# Shaping a minibinder for the anti-sigma factor antagonist

The target is the anti-sigma factor antagonist.

Target sequence: MSVNTQVSADGQKLTISIKGRFDFAKHQAFRDSFGQVDNQRLNAIVVDLKEVTYLDSSALGMLLLLRDHAGGDDSDVRLVNSSSDVRKILAISNFDKLFDIS

Starting binder: SKKEEKIFEKLQDKILEAALLIARVLRPPKGGKKERKALEKLKKELEELKKESEDEDIKKLIQTVIDDVDEIIEFIKERENQ

The predicted pose of the binder on its target:
Amino acid sequence: MSVNTQVSADGQKLTISIKGRFDFAKHQAFRDSFGQVDNQRLNAIVVDLKEVTYLDSSALGMLLLLRDHAGGDDSDVRLVNSSSDVRKILAISNFDKLFDIS
Amino acid sequence: SKKEEKIFEKLQDKILEAALLIARVLRPPKGGKKERKALEKLKKELEELKKESEDEDIKKLIQTVIDDVDEIIEFIKERENQ
Repeated sequence: MSVNTQVSADGQKLTISIKGRFDFAKHQAFRDSFGQVDNQRLNAIVVDLKEVTYLDSSALGMLLLLRDHAGGDDSDVRLVNSSSDVRKILAISNFDKLFDIS
Repeated sequence: SKKEEKIFEKLQDKILEAALLIARVLRPPKGGKKERKALEKLKKELEELKKESEDEDIKKLIQTVIDDVDEIIEFIKERENQ
């Protein structure tokens, strides 16, 4: 089970949905999820964590890679629908300072 | 306690450091030798931080980060042999 992508009808919003454990085993699928999309048209990237059961340090690295891809300090990457347990992991790493988390 | 709060703050910094190094490891076409050495140093720092803590929950969290870092170190080593 996997990493799925959806691009909005106008091509400006990429949604990456992750199911299950967000760990190093998913690194290739995660990189592929945004590596094929034309960044010049995107103005928003959303990572949907609704179905994520666990998130490790490799997942944090993957999210930072996505942020760098999306423009670093100028990026608009949102992490949405995290569980309370996943939210705590993100808070431990101070990711609320780097991402919009809701 | 204040001691455990300081340990937790150091752990937060080290988790971010690990995540940043992992992001660099995953960015092609960059080699990983510099990052592997940095991760090995970070692992040693995490081991020392674990020894400082008397809180079993914090020790368990530190060990989880150590295990995550080890997985990436092994990934880099396999890549170096190619």

All structures and binding effects described here are predictions, and none has been measured.

## 1. What do L16→F and L20→R do in the binder's first helix?

Predicted binding is stronger, and this variant becomes the running best. Binder L16 only grazes target L64, F95 and L98, whereas F16 packs against them. Binder position 20, meanwhile, loosens its contact with target L64. The larger aromatic ring plausibly fills this hydrophobic patch better, though neither mutation is tested alone.

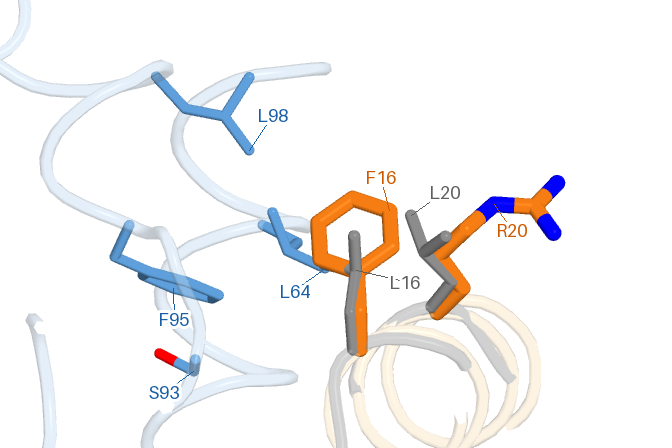
L16→F and L20→R, with old side chains in gray, new ones in orange, and target L64, S93, F95 and L98 in blue. Only one of the repeated predictions is pictured each time, with dashes for its possible hydrogen bonds; only those that persist from model to model count as bonds in the text.

## 2. What follows from R20→I, together with I76→V in the third helix?

Predicted affinity rises, so both mutations are carried forward. Binder I20 brushes target L64 as lightly as the arginine does, and position 76 makes no lasting target contact before or after. Binder F16 even loses its packing against target L64. The contacts do not explain this gain.

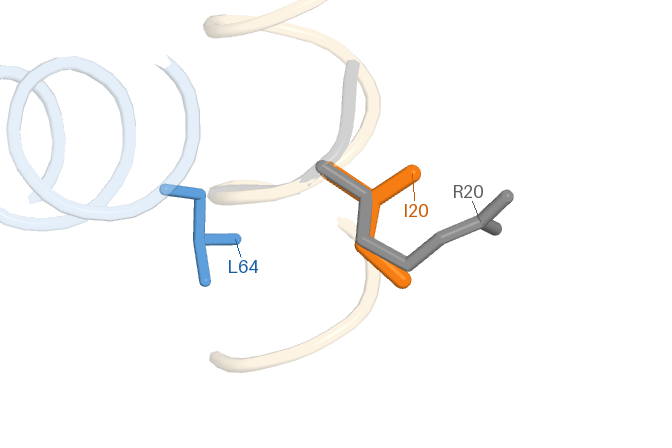
R20→I beside target L64.

## 3. How does the first helix take A19→E and R27→L?

Predicted binding is much weaker, and the binder cannot be placed reliably. In the running best, binder A19 sits against target L60, while binder R27 lies on target L65 and forms a salt bridge with target D68. Glutamate probably forces bulk and charge into a snug, nonpolar spot, and leucine cannot make the salt bridge. Either could account for the loss.

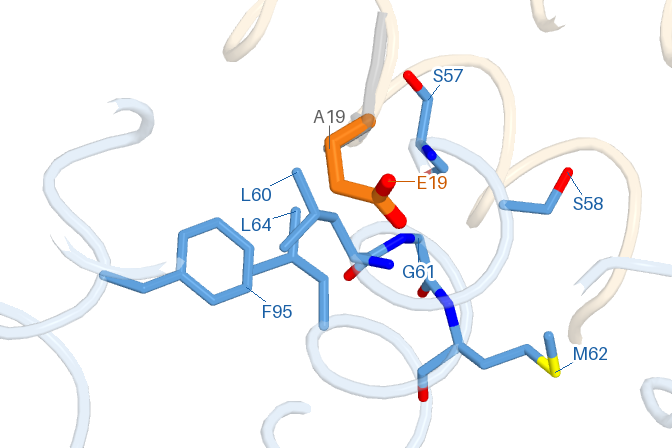
A19→E laid onto the earlier design's pose, among target S57, S58, L60, G61, M62, L64 and F95.

## 4. What if P28→L in a loop joins E71→Q in the third helix?

Predicted affinity falls sharply. Binder P28 lightly touches target R31, while L28 finds no steady partner. Binder Q71 stays against target F24 and removes a negative charge near target D56, and binder L26 gains contact with target M62. Those last changes look favorable, so losing proline's restraint on the loop is a possible cause, though the contacts do not establish it.

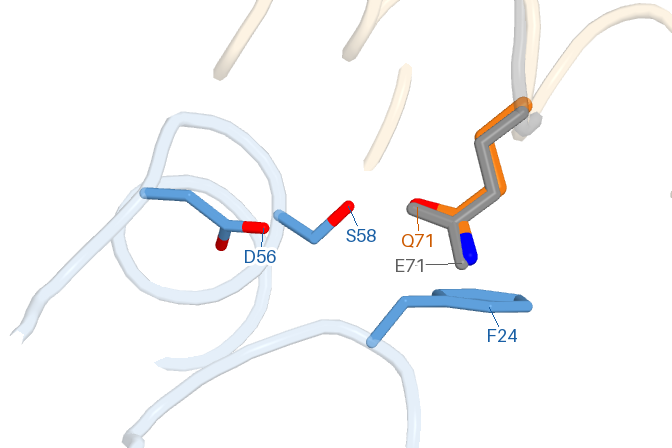
E71→Q near target F24, D56 and S58.

## 5. Where do I20→A and L26→N lead?

They lead to far weaker predicted binding, with no dependable model of the complex. Binder I20 has only a glancing contact with target L64 to lose. Binder L26, however, nestles against target F24 and H27 while its backbone hydrogen-bonds to target R31. Polar asparagine is probably a poor substitute for leucine against those rings.

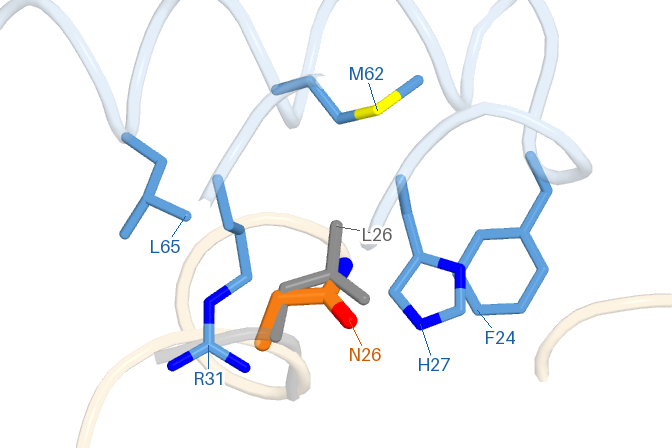
L26→N among target F24, H27, R31, M62 and L65.

## 6. How does the third helix respond to D68→Q and F75→N?

Predicted affinity drops steeply, and the binder's position becomes uncertain. Although binder D68 lies near the like charge of target D56, it hydrogen-bonds to both the backbone and side chain of target S57. The longer glutamine may not match that geometry. F75→N also removes a ring that rests on target F24, so both mutations are suspects.

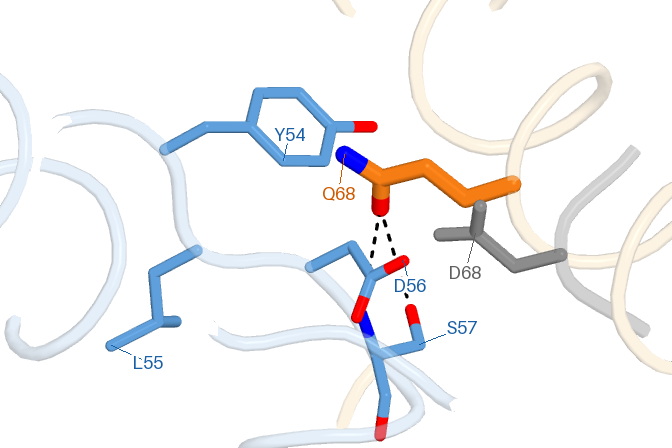
D68→Q beside target Y54, L55, D56 and S57.

## 7. What happens when P28→L and E71→Q come with N81→A?

Predicted binding is weaker than for the running best. Again the binder's loop loses its light touch on target R31, Q71 stays on target F24, and L26 picks up target M62. Binder A23 also loses contact with target L65. Position 81, near the binder's end, has no steady target contact in either form, so it is unclear why the loss is milder than in trial 4.

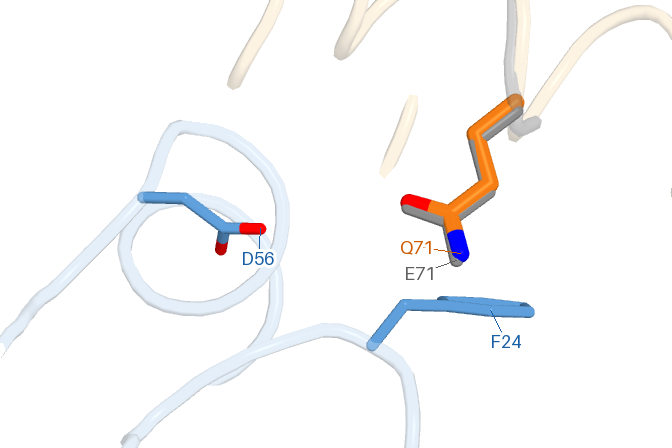
E71→Q next to target F24 and D56.

## 8. What comes of D68→A and F75→E?

A large fall in predicted affinity follows. Binder A68 touches target D56 and S57 without charge repulsion, but the hydrogen bonds to S57 are gone. Binder E75 still meets target F24, now offering a charged group in place of a ring. Elsewhere, binder L61 reaches target I92, and binder K30 approaches the similarly positive target R31. Relieving the repulsion at position 68 apparently cannot offset the accompanying losses.

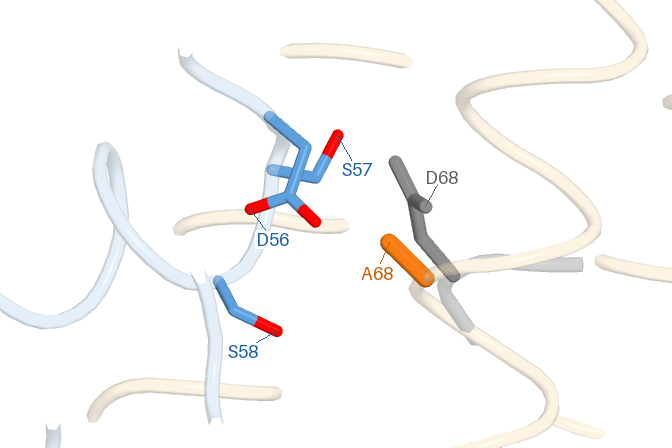
D68→A by target D56, S57 and S58.

## 9. How do I15→K, I72→V and F75→K fare together?

Predicted binding weakens greatly, and no convincing arrangement emerges. In the running best, binder I15 skims target L60, I92 and S93, while binder I72 and F75 press on target F24. The lysines bring charge to largely nonpolar surfaces and valine shortens the reach of position 72, which probably undermines packing by both helices.

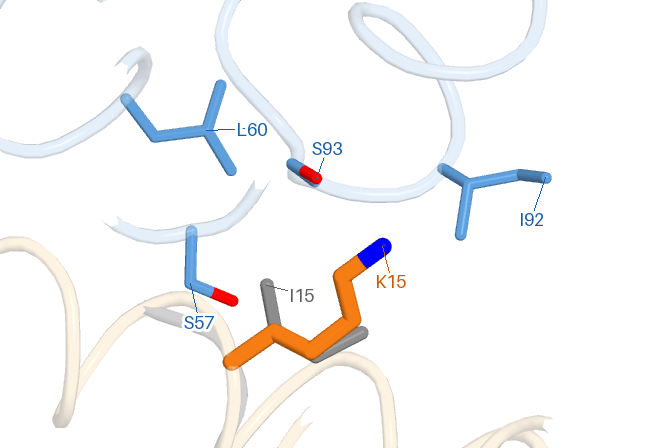
I15→K near target S57, L60, I92 and S93.

## 10. What is the effect of Q12→R and F16→I in the first helix?

Predicted affinity falls a long way. Like the glutamine, binder R12 packs against target I92 and hydrogen-bonds to its backbone. The visible difference is at binder position 16, where isoleucine meets target S93 instead of F95 and L98. This suggests that hydrophobic character is not enough there, and that the ring's reach and shape matter.

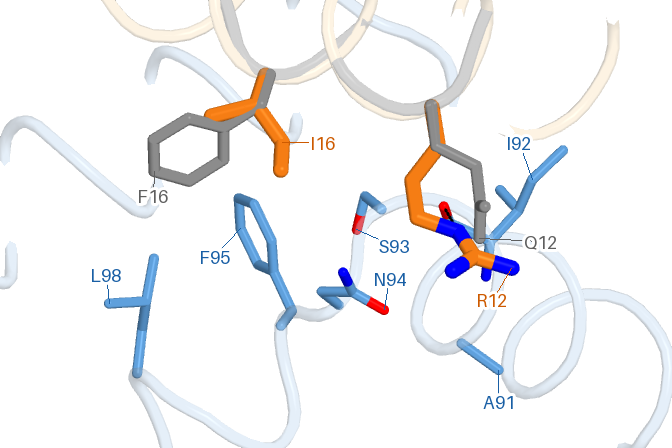
Q12→R and F16→I with target A91, I92, S93, N94, F95 and L98.

## 11. What about L26→F, R27→Q and D68→T?

Predicted binding is far weaker, leaving no trustworthy pose. At binder position 26, a ring may crowd target F24 and H27. Neutral Q27 cannot keep the salt bridge to target D68. At the binder's own position 68, threonine may miss the hydrogen bonds to target S57. The trial cannot separate these effects.

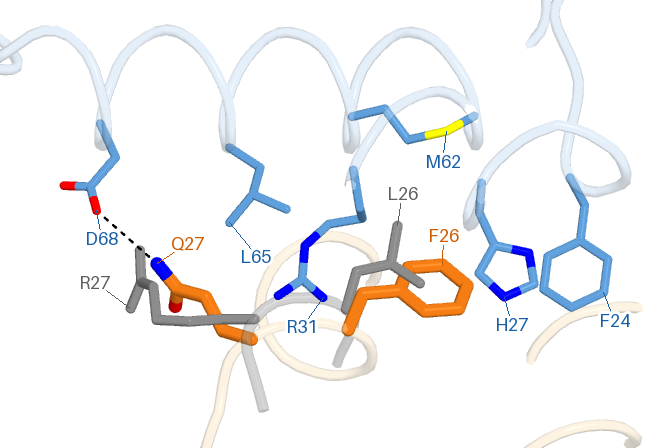
L26→F and R27→Q among target F24, H27, R31, M62, L65 and D68.

## 12. Which way do I20→R, T64→S and E71→Q move the design?

Predicted affinity rises, making this the running best. Binder R20 still only grazes target L64, while S64, in the third helix, gives up threonine's faint contact with target Y54. Binder Q71 keeps the packing on target F24 without holding a negative charge near target D56.

Less repulsion is a reasonable explanation, but E71→Q is never isolated. Its presence here does point toward P28→L as the liability in trials 4 and 7.

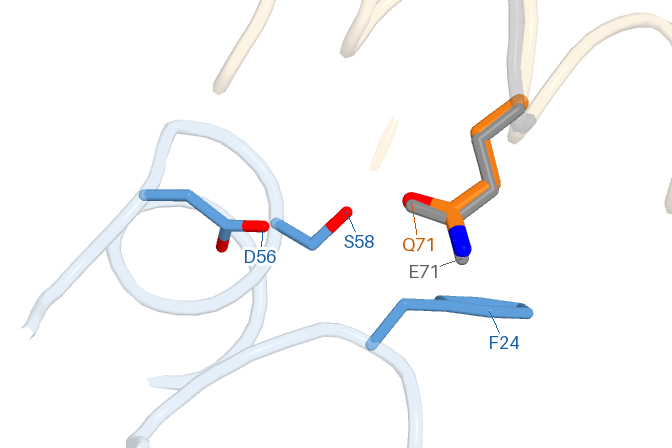
E71→Q alongside target F24, D56 and S58.

## 13. What do F16→N, A19→L and R20→K bring?

They bring much weaker predicted binding, with no settled placement. In the running best, binder F16 covers target L64, F95 and L98, which a small polar asparagine is unlikely to manage. Leucine may be too large where binder A19 meets target L60. R20→K keeps the charge at a position that hardly engages target L64, so it seems the mildest change.

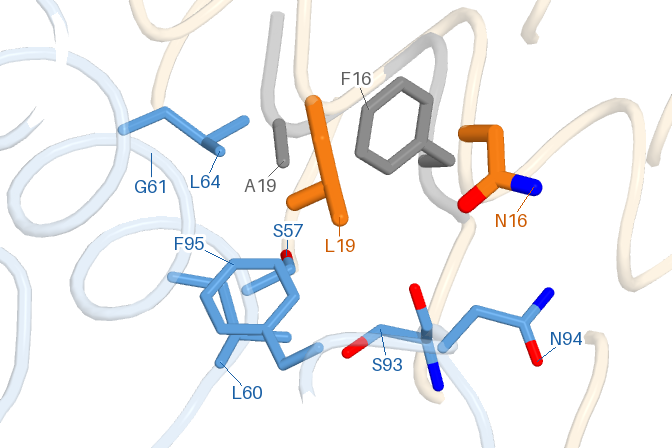
A19→L and F16→N with target S57, L60, G61, L64, S93, N94 and F95.

## 14. How does the end of the first helix take L26→Y and R27→F?

Predicted affinity falls heavily, and the pose is unreliable. Tyrosine may be too bulky where binder L26 fits against target F24 and H27. Phenylalanine might cover target L65 as binder R27 does, but it cannot pair with the charge of target D68. As in trial 11, a ring at position 26 arrives together with loss of the arginine, so neither can be singled out.

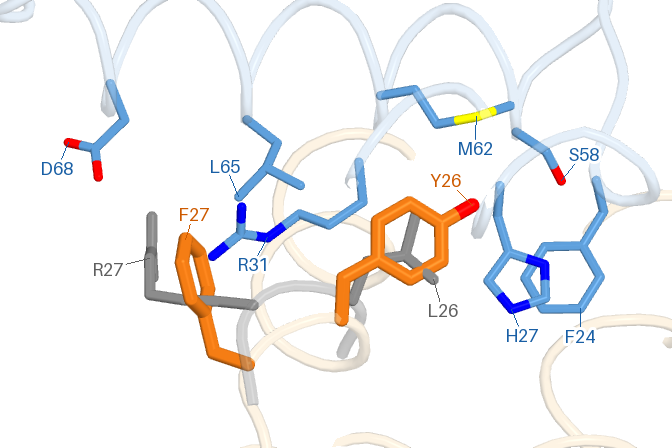
L26→Y and R27→F near target F24, H27, R31, S58, M62, L65 and D68.

## 15. What results from F16→R and F75→K?

Predicted binding is very much weaker, and the binder finds no clear seat. Binder F16 otherwise lies on target L64, F95 and L98, and binder F75 on target F24. Flexible, charged side chains are costly to bury and probably cannot replace flat rings on these surfaces.

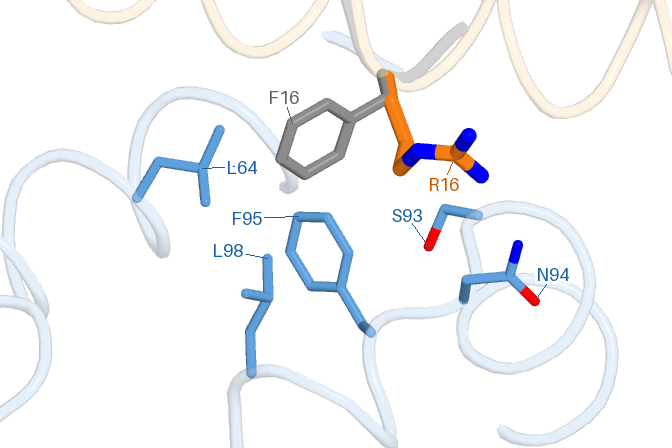
F16→R beside target L64, S93, N94, F95 and L98.

## 16. How do Q12→F, I72→F and F75→M play out?

Predicted affinity falls sharply, again without a credible pose. Phenylalanine's side chain cannot reproduce the hydrogen bond from binder Q12 to the backbone of target I92. The mutations at binder positions 72 and 75 keep the surface facing target F24 hydrophobic but reshape it, which may spoil the fit.

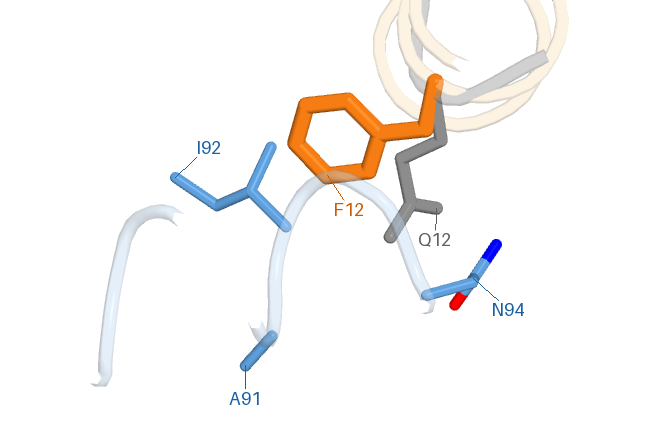
Q12→F laid onto the earlier design's pose, with target A91, I92 and N94.

## What does this target want from a binder?

The overall best design comes from trial 12, with far stronger predicted binding than the start and a confidently modelled interface. It carries L16→F, L20→R, T64→S, E71→Q and I76→V.

Final binder: SKKEEKIFEKLQDKIFEAARLIARVLRPPKGGKKERKALEKLKKELEELKKESEDEDIKKLIQSVIDDVDQIIEFVKERENQ

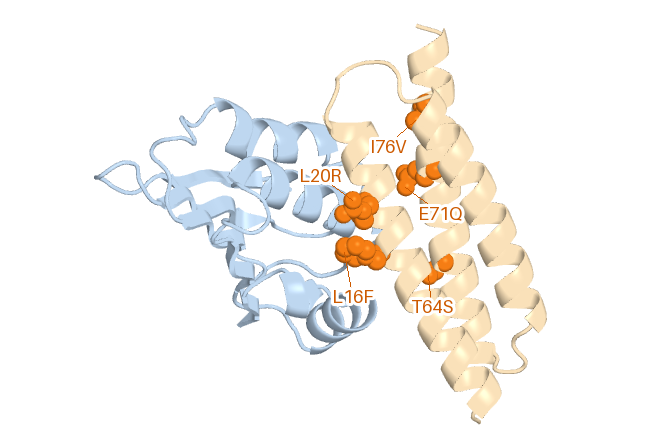
The whole final complex, with the target in pale blue, the binder in pale orange, and side chains that differ from the start as orange spheres.

Because every trial combines mutations, preferences at single positions are inferences. Along the binder's first helix, the predictions favor an aromatic F16 against target L64, F95 and L98, a small A19 against target L60, and an aliphatic L26 against target F24 and H27. Polar contacts flank this strip: binder Q12 hydrogen-bonds to the backbone of target I92, and binder R27 pairs with target D68. Binder F8, I15, I22 and A23 complete the packing, though of these only I15 is varied. Position 20 appears to accept arginine or isoleucine.

On the third helix, the predictions favor binder D68 for its hydrogen bonds to target S57, with hydrophobic I72 and F75, and perhaps a neutral Q71, gathered around target F24.

They disfavor designs that put charged or small polar side chains on the hydrophobic patches, enlarge binder positions 19 or 26, replace the loop's P28, or give up the salt bridge or hydrogen bonds.